How does a nanobody grip a helical surface where greasy side chains sit among polar and charged ones? It must cover the nonpolar patches without cutting polar groups off from partners or water. The target here is a bacterial DUF6922 domain-containing protein. All structures and binding effects below are computed, not measured.

Target: MTATLLPESLKKYFWDCDFDHLSMNNYAFFICERILNYGDMPSLQWLFSQVDKTFLIEVIDNSKNLNDKTRNYWNLILYEP

Starting nanobody: QVQLQESGGGLVQAGGSLRLSCAASGSGSRIIYMGWYRQAPGKEREFVAAILGRSHTDYADSVKGRFTISRDNAKNTVYLQMNSLKPEDTAVYYCAVLTLEELPQQYWGQGTQVTVSS

Modelled complex:
């Protein structure tokens, strides 16, 4: 797997940390949480191209940084018929 | 594996309308994202509109109020209704689709030309 630099367009979602040190190799859970909470549509498309469904479910179910409303929203999206 | 068939592009006068279609066929995997990007000569590809799930839509600011995205889930087809077209809308429009599987896959269409003449 090639180390993936985050697209610069995501920098706005990581105001509280060193964006240049983030990668999907080391911080995937954190990056996923942040995009699920705040991401726009292009950012969500990017995220869903980078991770598998099992990982998305793990983050949605176990994150302490998603409030209940956000968690319920993503569960509905993932399990829609 | 998903195959995308785009249609509906062409030449139109400013103020006119076009409807783009993108039909996805293949594995029958659930499609959770269907959307459109565009690229004008010499410019980067830019987001136009998308649907996530059944009804979560978003639009680029430059097209809000003029473009409407919709999908037909039975046909796995996304539509982009483009009204009040401007010369600035001239671009190749690309369909983007993302399937929801254990390994999500992203697919891009080959693009369809939209040309808006003054």
């Amino acid at each position: 797997m090639t180390a993936t630099l985050l697209p610069e367009s995501l920098k706005k979602y990581f105001w509280d940390c060193d964006f240049d040190h983030l990668s999907m190799n080391n911080y995937a859970f954190f990056i996923c949480e942040r995009i699920l909470n705040y991401g726009d549509m292009p950012s969500l498309q990017w995220l869903f191209s980078q991770v598998d469904k099992t990982f998305l479910i793990e983050v949605i179910d176990n994150s302490k940084n998603l409030n209940d409303k956000t968690r319920n929203y993503w569960n509905l999206i993932l399990y829609e018929p | 594996q998903v195959q995308l068939q785009e249609s509906g592009g062409g030449l139109v006068q400013a103020g006119g309308s076009l409807r783009l279609s993108c039909a996805a066929s293949g594995s029958g995997s659930r499609i959770i994202y269907m959307g459109w990007y565009r690229q004008a000569p010499g410019k980067e590809r830019e987001f136009v509109a998308a649907i996530l799930g059944r009804s979560h839509t978003d639009y680029a600011d430059s097209v809000k109020g003029r473009f409407t995205i919709s999908r037909d889930n039975a046909k796995n087809t996304v539509y982009l209704q483009m009204n009040s077209l401007k010369p600035e809308d001239t671009a190749v429009y690309y369909c983007a689709v993302l399937t929801l599987e254990e390994l999500p896959q992203q697919y891009w269409g080959q693009g369809t030309q939209v040309t808006v003449s003054s």

Numbering runs sequentially along each chain, not by an antibody scheme. Each mutant alters the binder and is compared with the best design so far, initially the starting nanobody.

## Mutant 1

Q: Y33 in CDR1 packs against target M41 and Q45 and hydrogen-bonds to Q45. Does Y33->H strengthen binding?

A: No, predicted binding gets weaker, and no reliable pose emerges. The smaller, more polar ring probably covers the methionine poorly.

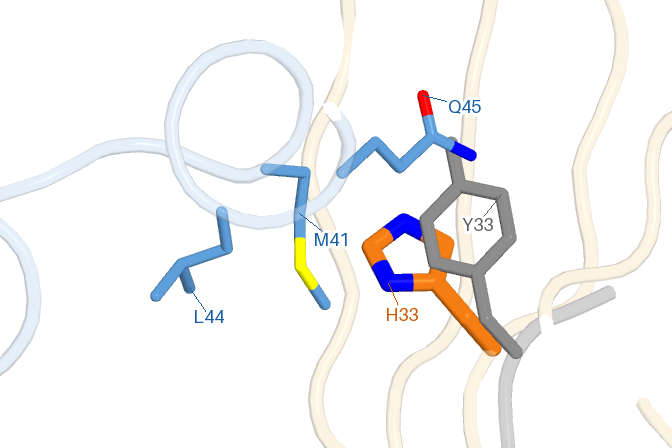
Y33->H near target M41, L44 and Q45, with the old side chain gray, the new one orange and the target blue. The close-ups each come from a single predicted structure, whose polar contacts are dashed; only those that persist from model to model count as bonds in the text.

## Mutant 2

Q: H56 in CDR2 touches target M41 and hydrogen-bonds to target Y73. Is H56->N harmful or helpful?

A: Neither; it is predicted to be roughly neutral. Asparagine keeps the bond to Y73, and the lost M41 contact seems dispensable. H56 stays.

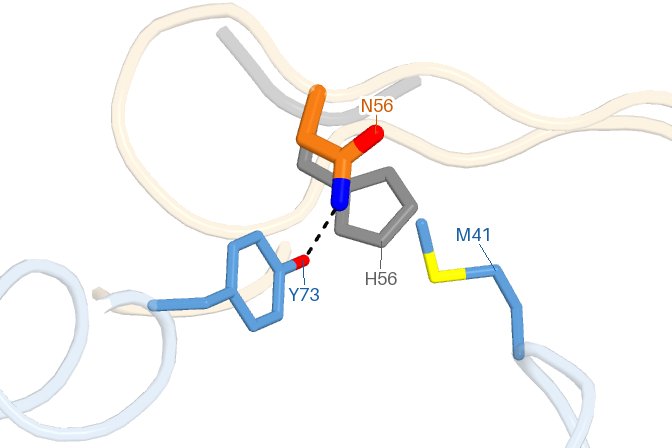
H56->N near target M41 and Y73.

## Mutant 3

Q: D58 in CDR2 rests against target M41. Is D58->L a gain-of-affinity substitution?

A: No, predicted affinity falls. Leucine looks a natural partner for methionine, but the model cannot place this mutant with confidence, leaving the cause unclear.

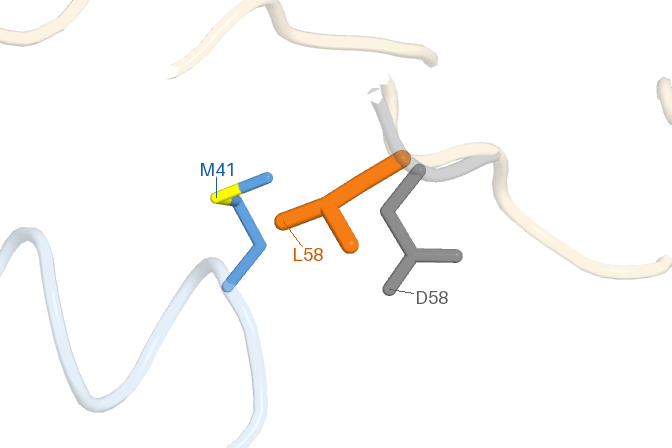
D58->L near target M41, laid onto the earlier pose.

## Mutant 4

Q: L52 in CDR2 packs against target M41, F48 and W74, while E102 in CDR3 hydrogen-bonds to target T54. Does L52->F + E102->R bind more strongly than the best design so far?

A: No, modelled binding weakens, with no dependable pose. Either crowding by the ring or the charge reversal could be responsible.

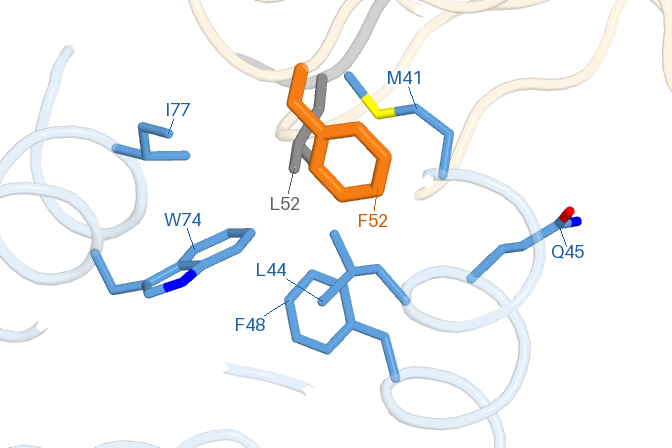
L52->F near target M41, F48 and W74.

## Mutant 5

Q: R30 in CDR1 hydrogen-bonds to the backbone of target I77, L78 and E80 and forms a salt bridge with E80. E101 in CDR3 grazes target K53. Does R30->V + E101->W improve complementarity?

A: No, predicted binding worsens and the pose is uncertain. Valine cannot make arginine's side-chain bonds, though the bulky tryptophan may also matter.

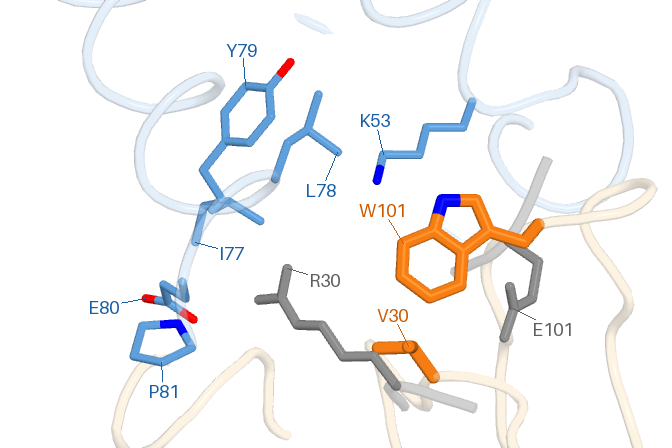
R30->V + E101->W near target K53, I77, L78 and E80, laid onto the earlier pose.

## Mutant 6

Q: Y33 lies against target M41 and hydrogen-bonds to target Q45. Does Y33->F strengthen binding?

A: Yes, predicted binding is much stronger. The ring still packs on both residues, binder Q106 now hydrogen-bonds to Q45, and binder L52 reaches target L44. The hydroxyl may have cost more to bury than its bond repaid. This becomes the best design so far.

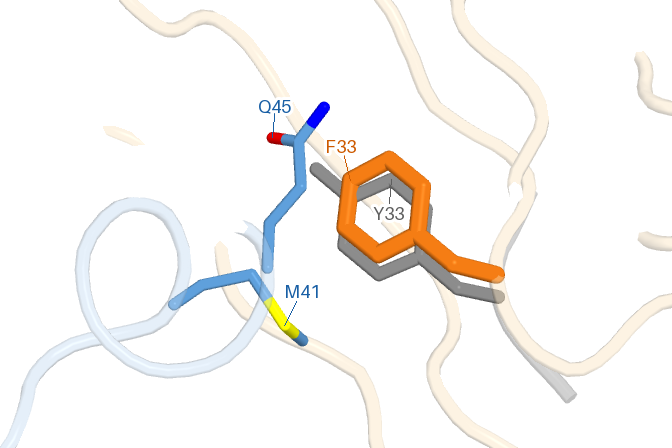
Y33->F near target M41 and Q45.

## Mutant 7

Q: In CDR3, A96 brushes target Q45, and E101 brushes target D52 and K53. Is A96->V + E101->R harmful or helpful?

A: Harmful, the prediction says. Both new residues remain marginal, and binder L52 loses target L44. Arginine may repel K53, but valine's share is unknown.

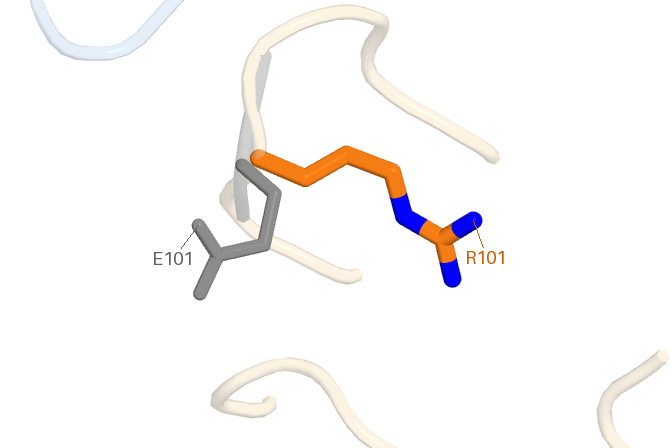
E101->R, with no target residue close enough to draw.

## Mutant 8

Q: A50 in CDR2 packs against target M41. Is A50->T a gain-of-affinity substitution?

A: No, predicted affinity drops sharply. Threonine still touches M41, but binder F33 and F47 lose it. The branched side chain probably intrudes on the space that holds the methionine.

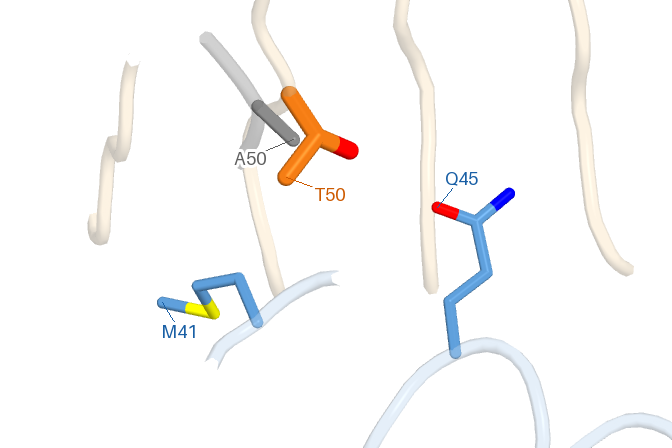
A50->T near target M41 and Q45.

## Mutant 9

Q: L52 contacts target M41, L44, F48 and W74, and L100 in CDR3 leans on target K53. Does L52->E + L100->R bind more strongly than the best design so far?

A: No, computed binding is far weaker, and no trustworthy pose is found. Burying an acid among nonpolar residues and putting arginine beside lysine are both plausible costs.

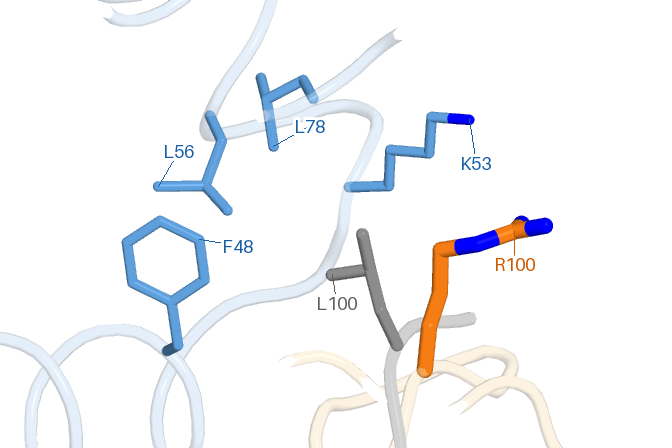
L100->R near target F48, K53 and L78, laid onto the earlier pose.

## Mutant 10

Q: R54 in CDR2 touches target E80 and P81, its backbone hydrogen-bonding to E80. H56 touches target M41, Y73 and I77, hydrogen-bonding to Y73. Does R54->K + H56->M improve complementarity?

A: No, predicted binding worsens. Lysine merely packs on E80 and methionine on Y73. The lost hydrogen bonds and thinner packing may explain it, but neither mutation is isolated.

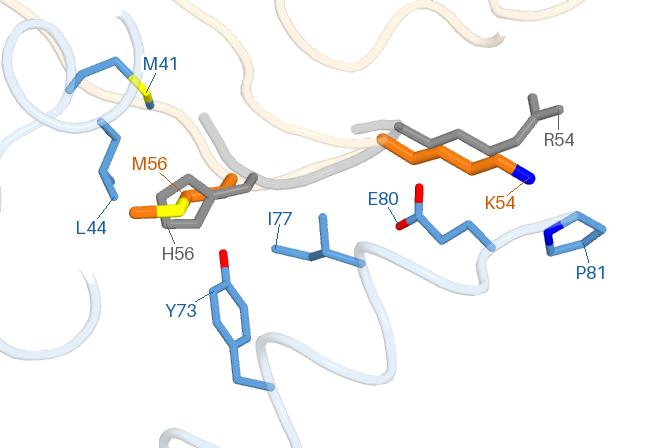
R54->K + H56->M near target M41, Y73, I77 and E80.

## Mutant 11

Q: F33 covers target M41 and Q45. Does F33->L strengthen binding?

A: No, modelled binding gets much weaker. Leucine misses M41, and binder L52 loses target L44 and F48. Taken with histidine and tyrosine, this suggests the position needs a full-sized, nonpolar ring.

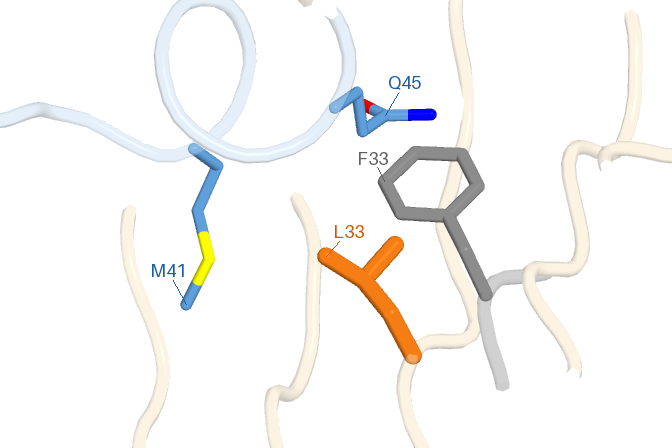
F33->L near target M41 and Q45.

## Mutant 12

Q: A96 only skims target Q45. Is A96->R harmful or helpful?

A: Very harmful, by prediction. Arginine gains no real contact, binder Q106 loses its bond to Q45, and binder L52 shifts from target L44 and F48 toward Y73 and I77. Extra bulk here may unsettle the interface indirectly.

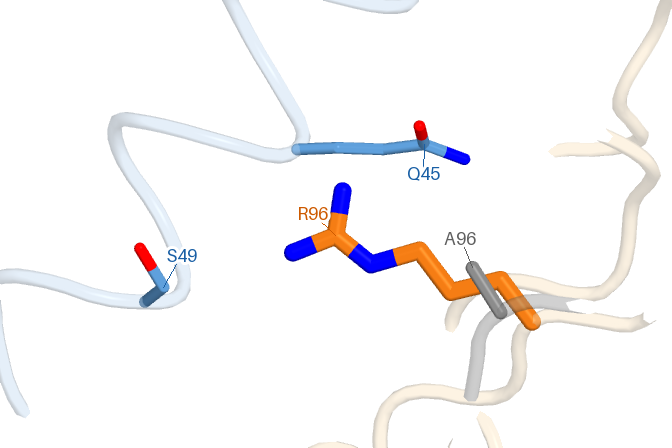
A96->R near target Q45 and S49.

## Mutant 13

Q: T99 in CDR3 has no lasting target contact, and E101 only grazes target D52 and K53. Is T99->P + E101->D a gain-of-affinity pair?

A: Yes, predicted affinity improves greatly. D101 forms a salt bridge with K53, while P99 still makes no steady contact. Proline may stiffen the loop as the shorter acid meets the lysine, but their contributions cannot be separated. Both join F33 in the best design so far.

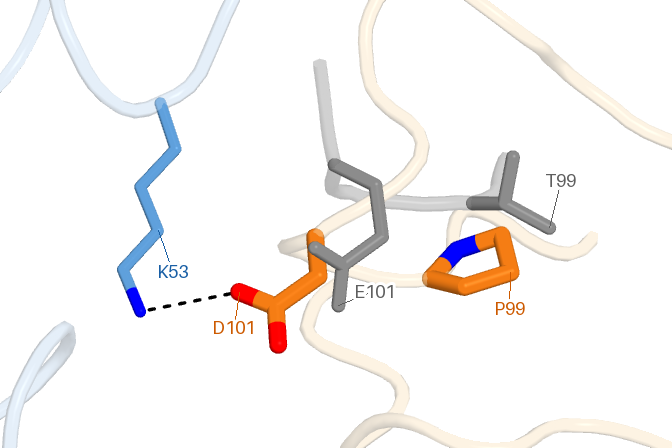
T99->P + E101->D near target K53.

## Mutant 14

Q: L103 in CDR3 packs against target F48 and D52. Does L103->I bind more strongly than the best design so far?

A: No, predicted binding weakens. Isoleucine makes no stable contact, and binder D101 loses its salt bridge. Branching nearer the backbone may reshape the loop.

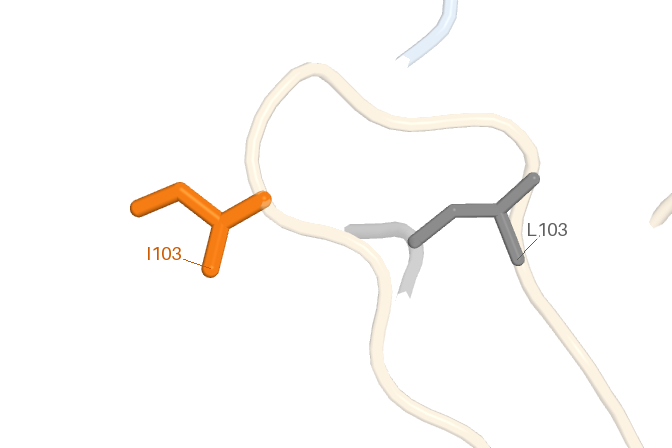
L103->I, with the old binder laid onto the new pose and no target residue close enough to draw.

## Mutant 15

Q: L52 now nestles among target M41, F48, Y73, W74 and I77. Does L52->R improve complementarity?

A: No, modelled binding worsens greatly. Arginine touches target M41 and L44 and hydrogen-bonds to Y73, but abandons F48, W74 and I77. That bond probably cannot pay for a charge in a greasy pocket.

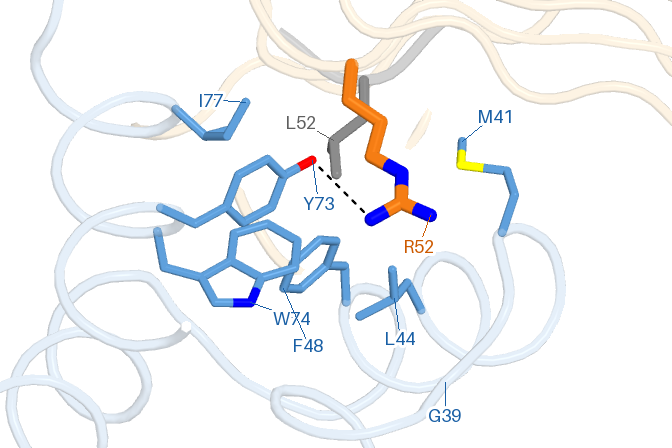
L52->R near target M41, L44, F48, Y73, W74 and I77.

## Mutant 16

Q: L52 fills that same pocket, and neighboring G53 lightly touches target I77 and E80. Does L52->Y + G53->N strengthen binding?

A: No, predicted binding gets far weaker. Tyrosine hydrogen-bonds to target Y73 but loses F48, and asparagine packs on I77. The contacts hardly explain so large a drop; an oversized ring or backbone strain from replacing glycine might.

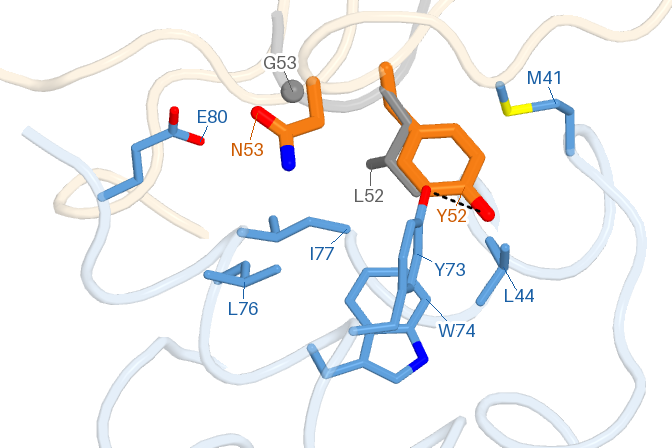
L52->Y + G53->N near target M41, Y73, W74, I77 and E80.

## Mutant 17

Q: S29 in CDR1 makes no persistent target contact. Is S29->G harmful or helpful?

A: Neither; the computed effect is about neutral. Glycine also stays clear of the target, and binder R30 trades a bond to target L78 for packing on E80. S29 stays.

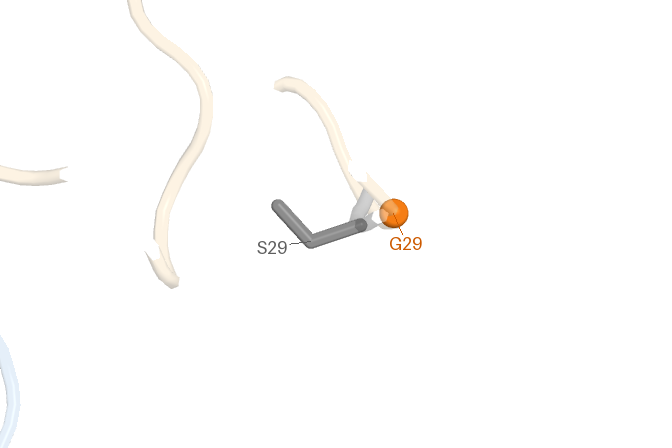
S29->G, with no target residue close enough to draw.

## Mutant 18

Q: H56 touches target M41 and hydrogen-bonds to target Y73. Q106 in CDR3 hydrogen-bonds to target Q45 and packs on S49. Is H56->M + Q106->T a gain-of-affinity pair?

A: No, predicted affinity is essentially unchanged. Methionine packs on M41, and threonine only brushes Q45 and S49. The lost hydrogen bonds appear expendable, perhaps because water replaces them. Neither mutation is kept.

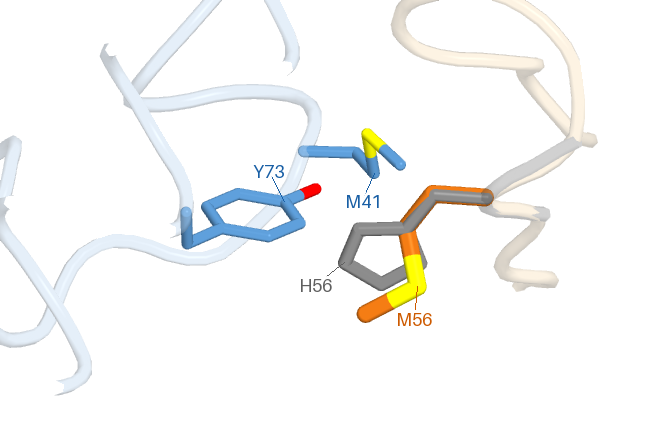
H56->M near target M41 and Y73.

## What the target wants

The overall best is mutant 13, carrying Y33->F + T99->P + E101->D. It has a confidently modelled interface and is predicted to bind far better than the start.

Final nanobody: QVQLQESGGGLVQAGGSLRLSCAASGSGSRIIFMGWYRQAPGKEREFVAAILGRSHTDYADSVKGRFTISRDNAKNTVYLQMNSLKPEDTAVYYCAVLPLDELPQQYWGQGTQVTVSS

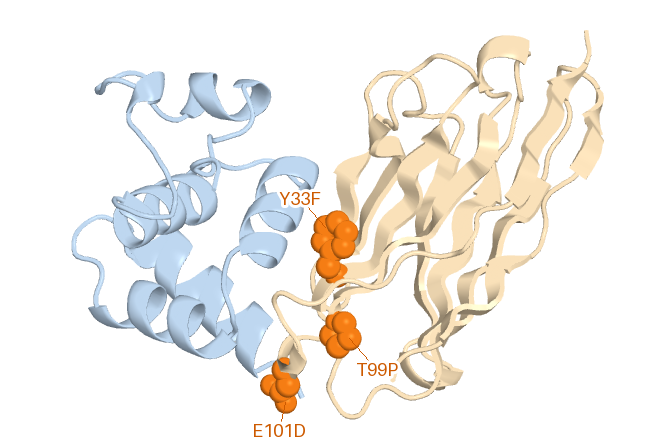
The final complex, with the target pale blue, the binder pale orange and side chains that differ from the start as orange spheres.

The predictions favor a closely fitted nonpolar core around target M41: phenylalanine at binder position 33, a small alanine at 50, and leucine at 52, which also reaches target F48 and W74. Binder F47 and Y37 flank this core, meeting target M41 and Q45 respectively.

In CDR3, they favor proline at 99 together with aspartate at 101, facing target K53, and leucine at 103 against target F48. Binder R30 and R54 hold the target's C-terminal end and seem worth keeping, though each was changed only alongside another mutation. Binder positions 29, 56 and 106 look more forgiving.

The models argue against charge or large rings at binder position 52, extra bulk at 50 or 96, leucine at 58, and positive charge near target K53. On this surface, they reward a good nonpolar fit more reliably than an extra hydrogen bond.